The target is a flavodoxin-like domain-containing protein from Eubacteriales, possibly just one domain of it.

Target sequence: MINKIGIVYASKTGHCKKIAKAIGKTLNIEPKNIKDNSSLEDMDLLFIVSGIYGGESLPEVLKFAENLDKNNVKKVALITSSTSKKKGQGNLLKILEEKNIQVVDELLSQGSFLIMKFGHPNRQDIKEVDDFAIRIRKELGV

Starting nanobody, numbered sequentially along the chain: QVQLVESGGGLVQAEGSLRLSCLVSGDGSLNYVAGWYRQAPGKQREFVARILADGSAYYADSVRGRFTISKDNSKKTLYLQMGSLQPEDTAVYYCRLLAYGEYWGQGTQVTVSS

Modelled complex:
Amino acid sequence: MINKIGIVYASKTGHCKKIAKAIGKTLNIEPKNIKDNSSLEDMDLLFIVSGIYGGESLPEVLKFAENLDKNNVKKVALITSSTSKKKGQGNLLKILEEKNIQVVDELLSQGSFLIMKFGHPNRQDIKEVDDFAIRIRKELGV
Amino acid sequence: QVQLVESGGGLVQAEGSLRLSCLVSGDGSLNYVAGWYRQAPGKQREFVARILADGSAYYADSVRGRFTISKDNSKKTLYLQMGSLQPEDTAVYYCRLLAYGEYWGQGTQVTVSS
Repeated sequence: MINKIGIVYASKTGHCKKIAKAIGKTLNIEPKNIKDNSSLEDMDLLFIVSGIYGGESLPEVLKFAENLDKNNVKKVALITSSTSKKKGQGNLLKILEEKNIQVVDELLSQGSFLIMKFGHPNRQDIKEVDDFAIRIRKELGV
Repeated sequence: QVQLVESGGGLVQAEGSLRLSCLVSGDGSLNYVAGWYRQAPGKQREFVARILADGSAYYADSVRGRFTISKDNSKKTLYLQMGSLQPEDTAVYYCRLLAYGEYWGQGTQVTVSS
């Protein structure tokens, strides 16, 4: 299949689920919860939407990445929910690099698991992730 | 600790050329995703170009064919070669590094006169 795009998410608070559903609507792709054990095959691009909790990637996201294969997923774009918008998913990047799966970009999106950051994702956050998803899809030469 | 310092901006006539440089110092490296953004007066910061770990390059439609992004890992320097410059390319240009965090330079001014 040419230009096959997937979206997976992991969400403790519903924040990343909302982000994944928003870009899923924009791209006309049904996002899948990482917990649903869905198989991925022949993905040209996979969006991984997940957050940082306690300064770390979720263990289930790291385990998912360790089970990826460059023959099944060629490229990954990360949308990382973070309270500071400064910290990315370093361990996830390392796993993908070790598997020779190319990370094309990472967008840091505002997280909402601190009380002063409550109310995210708002309209600005959603526009930001939509613009990111559209740009990355266009870069694949659709 | 990662620091990014842009240089190479200035005033140039339309159809002219400039080369921007971004020096990565401290613990940073160009083994990940690096790129250039710009912000014109009164406008939002916009994507210009990005280079991936494997050297693959991506460009905004407005600069494709005129700008070339490159890097030199031994010098820890990211480049943007800008050709066929037009007045609408006038902006502050920022380099961006994704390396277990997101880092930005302070920017360098590019002004293209008609």

All structures and binding outcomes here are computer predictions, and none has been measured.

What does G101S do in the binder's CDR3, where the glycine only grazes the target's G88? It is predicted to weaken binding, and the variant has no reliable pose. So faint a contact explains little, though the loop may need glycine's flexibility.

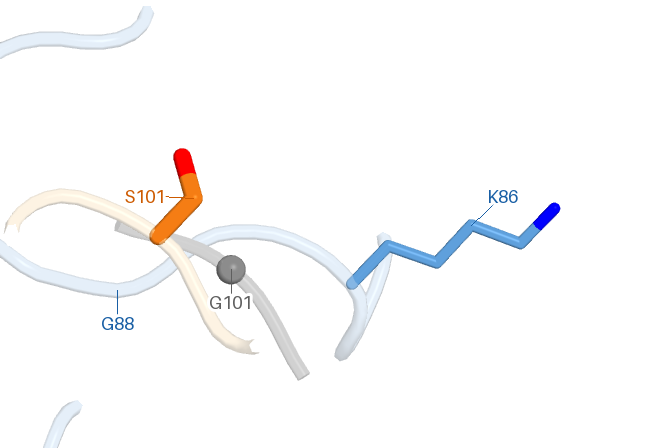
G101S near the target's K86 and G88, with the old side chain gray, the new one orange and target residues blue, as in all close-ups. These views use one predicted model apiece and draw its polar contacts as dashes; the description keeps to bonds found in a majority of the models.

The binder's Y58, in CDR2, rests against the target's E139, so how does Y58Q fare? Predicted binding weakens sharply, and the nanobody cannot be placed with confidence. Glutamine probably cannot replace the broad surface of the ring.

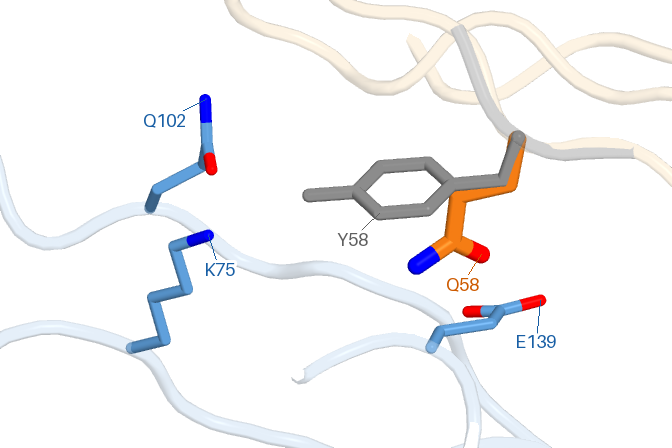
Y58Q laid onto the earlier design's pose, with the target's K75, Q102 and E139.

What about L52Y, at a CDR2 leucine that lies against the target's Q102 and V104? This edit is predicted to weaken binding greatly and leaves the pose uncertain. A compact hydrophobic side chain may fit beside the valine where a long aromatic one does not.

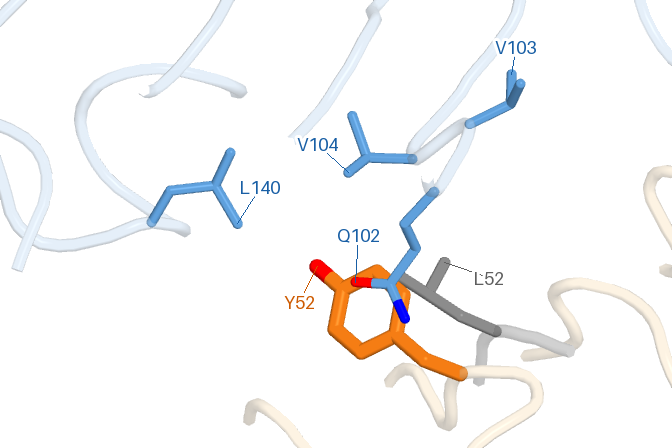
L52Y with the target's Q102, V103, V104 and L140.

In CDR3, the binder's R96 forms a salt bridge with the target's D105 and a hydrogen bond to the backbone of E106. What follows from R96Y? Binding is expected to weaken, and no dependable pose emerges. A likely cost is the loss of a positive charge facing the aspartate.

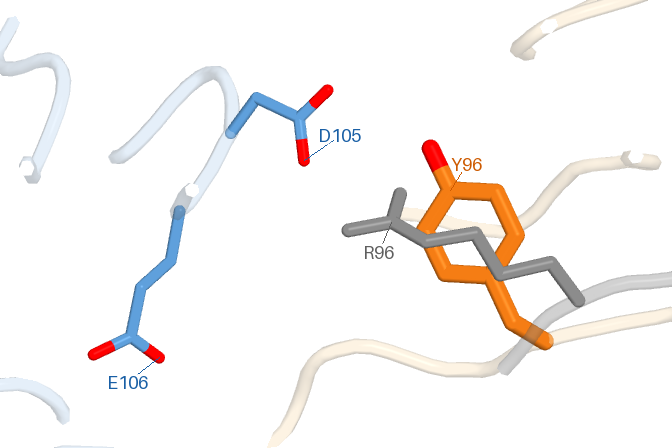
R96Y with the target's D105 and E106.

How does L98P affect CDR3, where the leucine sits against the target's E106? The prediction is much weaker binding, with no settled placement. Proline offers less packing surface and constrains the backbone, and either could matter.

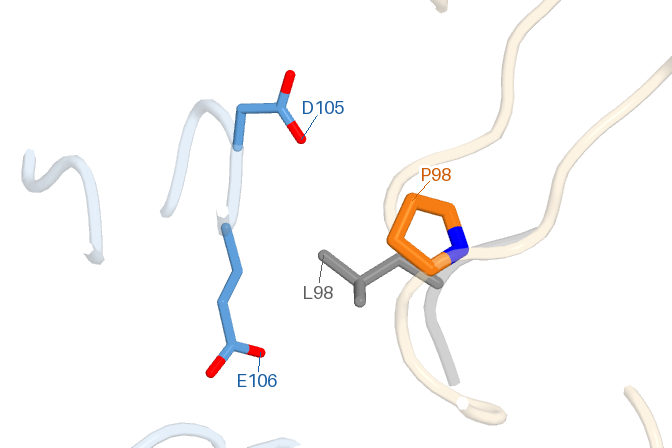
L98P laid onto the earlier design's pose, with the target's D105 and E106.

What happens with R96N, which puts a small amide in place of the arginine that holds the target's D105 and E106 backbone? It too is predicted to weaken binding, and its pose is unreliable. Asparagine can form hydrogen bonds, but presumably lacks the reach and charge needed here.

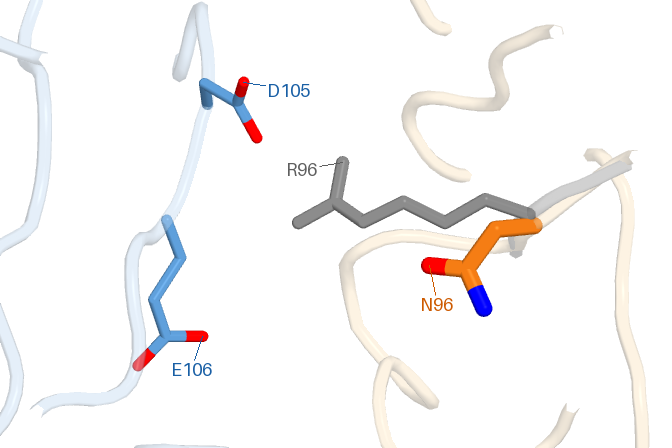
R96N laid onto the earlier design's pose, with the target's D105 and E106.

The binder's R50, in CDR2, makes salt bridges with the target's D105 and E139, packs against D105 and hydrogen bonds to the V104 backbone, while lying near the like-charged R135. What comes of R50W? Modelled binding weakens, and the arrangement of the complex becomes doubtful. A bulky neutral ring seems a poor partner for these acidic residues.

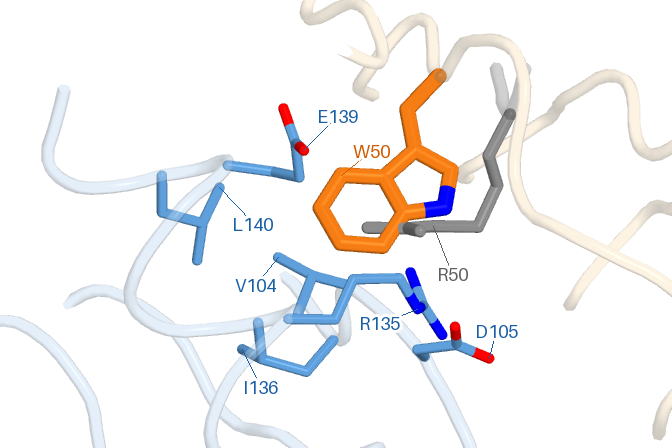
R50W with the target's V104, D105, R135, I136, E139 and L140.

What does E102Q change in CDR3, where the glutamate leans on the target's L108? It is predicted to strengthen binding, and this variant becomes the best design so far. The glutamine keeps that packing and adds a hydrogen bond to the target's E106 backbone. An amide can donate such a bond, and it also removes a negative charge near an acidic strand, so both may help. Elsewhere, the binder's L52 slips off the target's Q102, and the binder's R64 nears the like-charged K138.

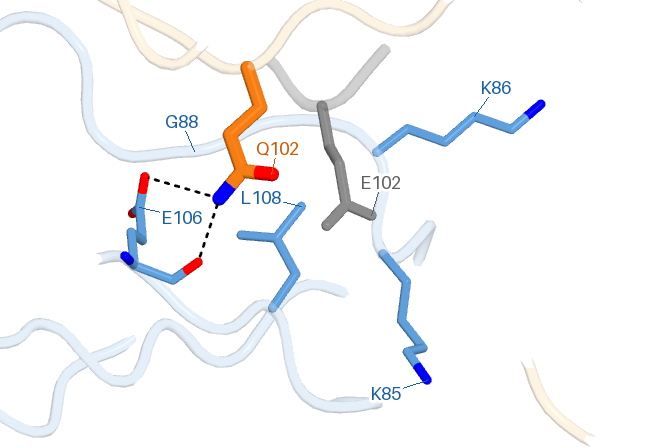
E102Q with the target's K85, K86, G88, E106 and L108.

With E102Q carried forward, the binder's L98 touches the target's L93, D105 and E106. How does L98R do? Predicted binding falls steeply, and no trustworthy pose is found. Although acidic residues are close, the site probably needs a compact nonpolar group against L93.

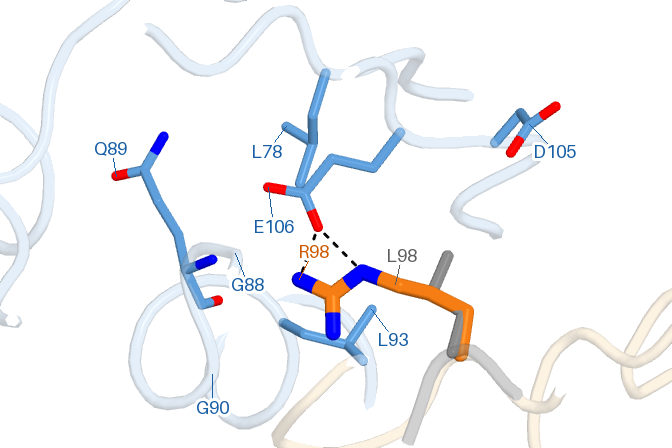
L98R with the target's L78, G88, Q89, G90, L93, D105 and E106.

How does R96Y fare in this new background, where the arginine still binds the target's D105 and E106 backbone? Again it is predicted to weaken binding. The tyrosine hydrogen bonds to D105, as does the binder's Y37, while the binder's F47 and Y100 gain packing on the target's E139 and G90, respectively. These additions apparently do not repay the lost salt bridge and backbone bond.

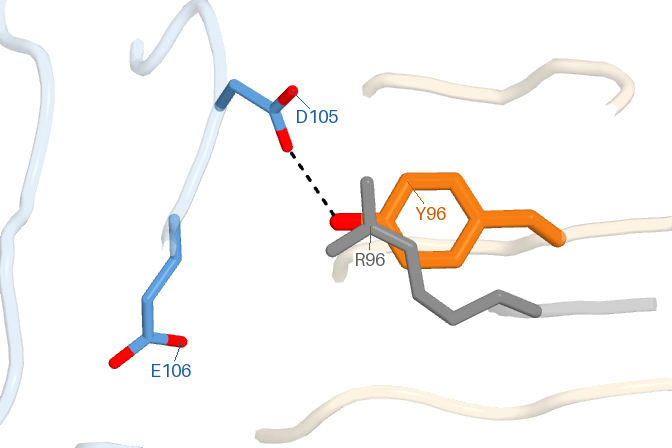
R96Y in the E102Q background, with the target's D105 and E106.

What if L98Y places a ring where the leucine meets the target's L93, D105 and E106? Binding is expected to be far weaker, and the pose is in doubt. Taken with proline and arginine, this suggests that leucine's size and shape matter as well as its nonpolar character.

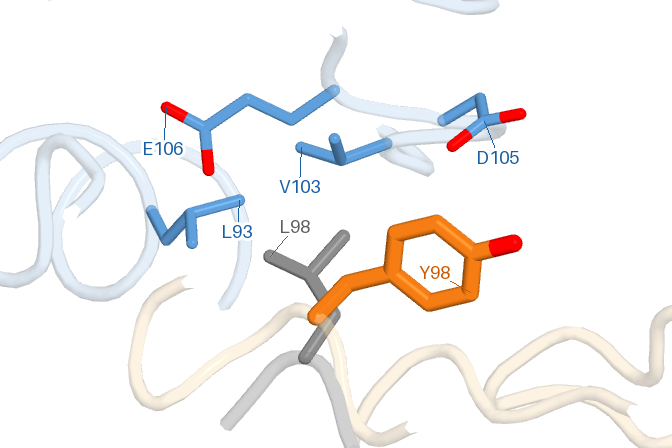
L98Y with the target's L93, V103, D105 and E106.

The binder's Q102 bonds to the target's E106 backbone and packs against L108, so what does Q102S do? The edit is predicted to weaken binding. Serine only brushes the target's K86, G88 and E106, and the binder's Y100 loses a hydrogen bond to the target's E97. Being neutral and polar seems insufficient without glutamine's length.

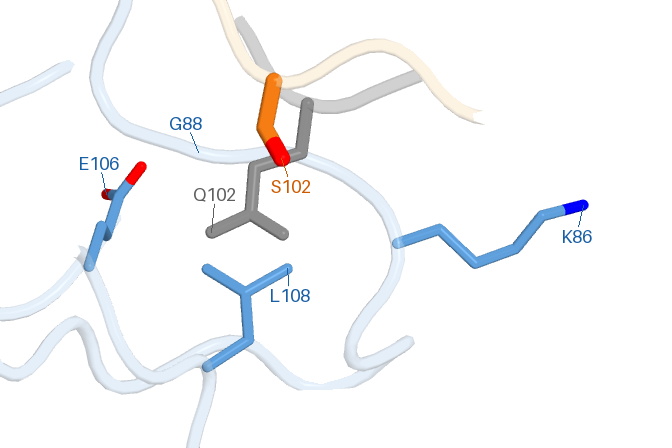
Q102S with the target's K86, G88, E106 and L108.

In CDR1, the binder's Y32 lies against the target's E97. What is the effect of Y32H? It is predicted to strengthen binding greatly, giving a new best design so far. Histidine replaces the packing with a hydrogen bond to E97, and its smaller, polar ring may be the better neighbor for a carboxylate.

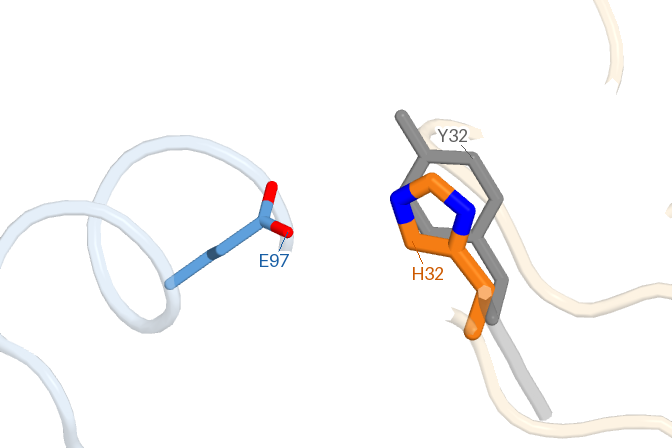
Y32H with the target's E97.

With E102Q and Y32H in place, what does D54E do to the CDR2 aspartate that hydrogen bonds to the target's Q102? Predicted binding is essentially unchanged, and the edit is not kept. Glutamate makes the same bond, so either length seems acceptable, although the binder's H32 loses its bond to the target's E97.

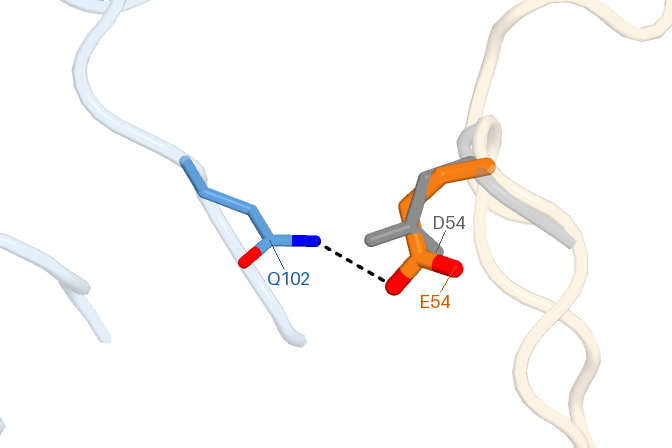
D54E with the target's Q102.

What about R50Y, at the arginine that links the target's D105, E139 and V104 backbone? A large drop in binding is predicted, with no convincing pose. Like tryptophan, tyrosine cannot form salt bridges, which is the probable reason.

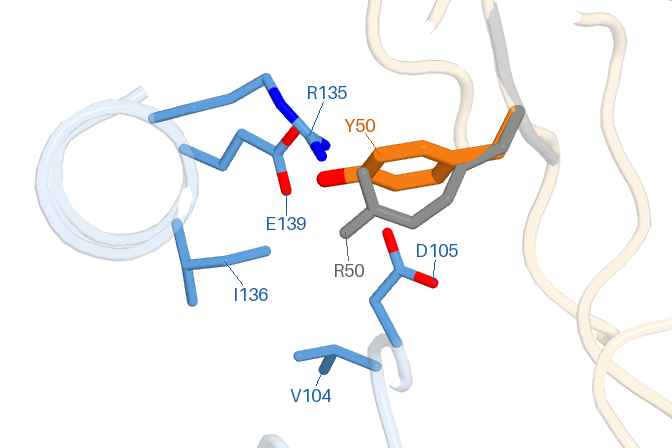
R50Y laid onto the earlier design's pose, with the target's V104, D105, R135, I136 and E139.

And how does R50K fare against the same D105, E139 and V104 backbone? It is predicted to strengthen binding and joins E102Q and Y32H in the best design so far. Lysine keeps the salt bridges and backbone bond, no longer packs on D105, and remains near R135. The binder's V33 now touches the target's V104, while H32 loses its bond to the target's E97. A slimmer cation may fit more easily, though the contacts do not clearly explain the gain.

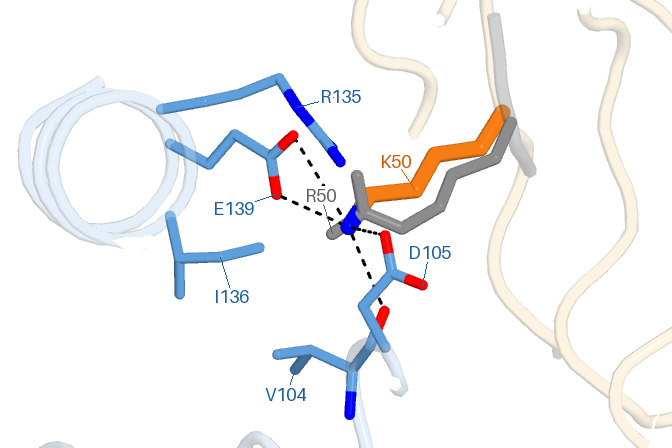
R50K with the target's V104, D105, R135, I136 and E139.

The binder's Y100, in CDR3, packs against the target's L93, K94 and E97 and hydrogen bonds to E97. What does Y100H bring? Predicted binding stays about level, so tyrosine is retained. Histidine keeps the K94 and E97 contacts but loses L93, while the binder's H32 regains its bond to E97 and its Q44 bonds to the target's Q124. These shifts may roughly cancel.

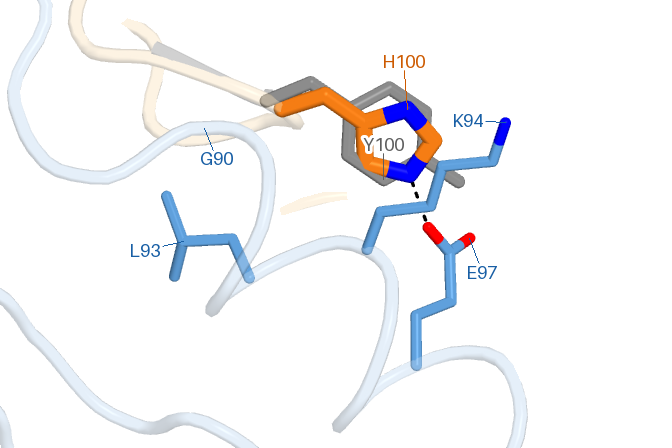
Y100H with the target's G90, L93, K94 and E97.

The best design overall carries Y32H, R50K and E102Q. It is predicted to bind much more strongly than the starting nanobody, with a confidently modelled interface.

Final sequence: QVQLVESGGGLVQAEGSLRLSCLVSGDGSLNHVAGWYRQAPGKQREFVAKILADGSAYYADSVRGRFTISKDNSKKTLYLQMGSLQPEDTAVYYCRLLAYGQYWGQGTQVTVSS

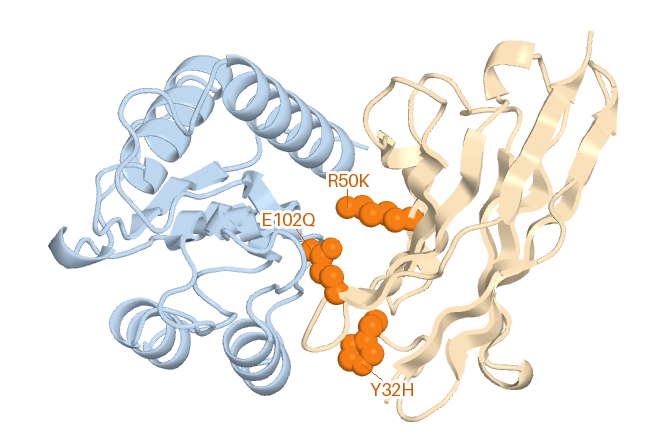
The whole final complex, with the target pale blue, the binder pale orange and side chains that differ from the start as orange spheres.

For this target, the predictions favor positive charges facing the acidic surface: lysine at binder position 50 for the target's D105 and E139, and arginine at 96 for D105. These residues also reach the target's backbone at V104 and E106, and glutamine at binder position 102 adds a bond to the E106 backbone while covering L108.

Around them, the preferred packing comes from the binder's L52 on V104, L98 on L93 and the acidic strand, and Y58 on E139 and V142. Histidine is favored at 32, although its bond to the target's E97 is absent from the final model and so may not be the whole explanation. Position 54 accepts either acidic residue, and 100 accepts tyrosine or histidine.

The predictions argue against aromatic rings at binder positions 50, 52, 96 and 98, asparagine at 96, proline or arginine at 98, glutamine at 58, and serine at 101 or 102.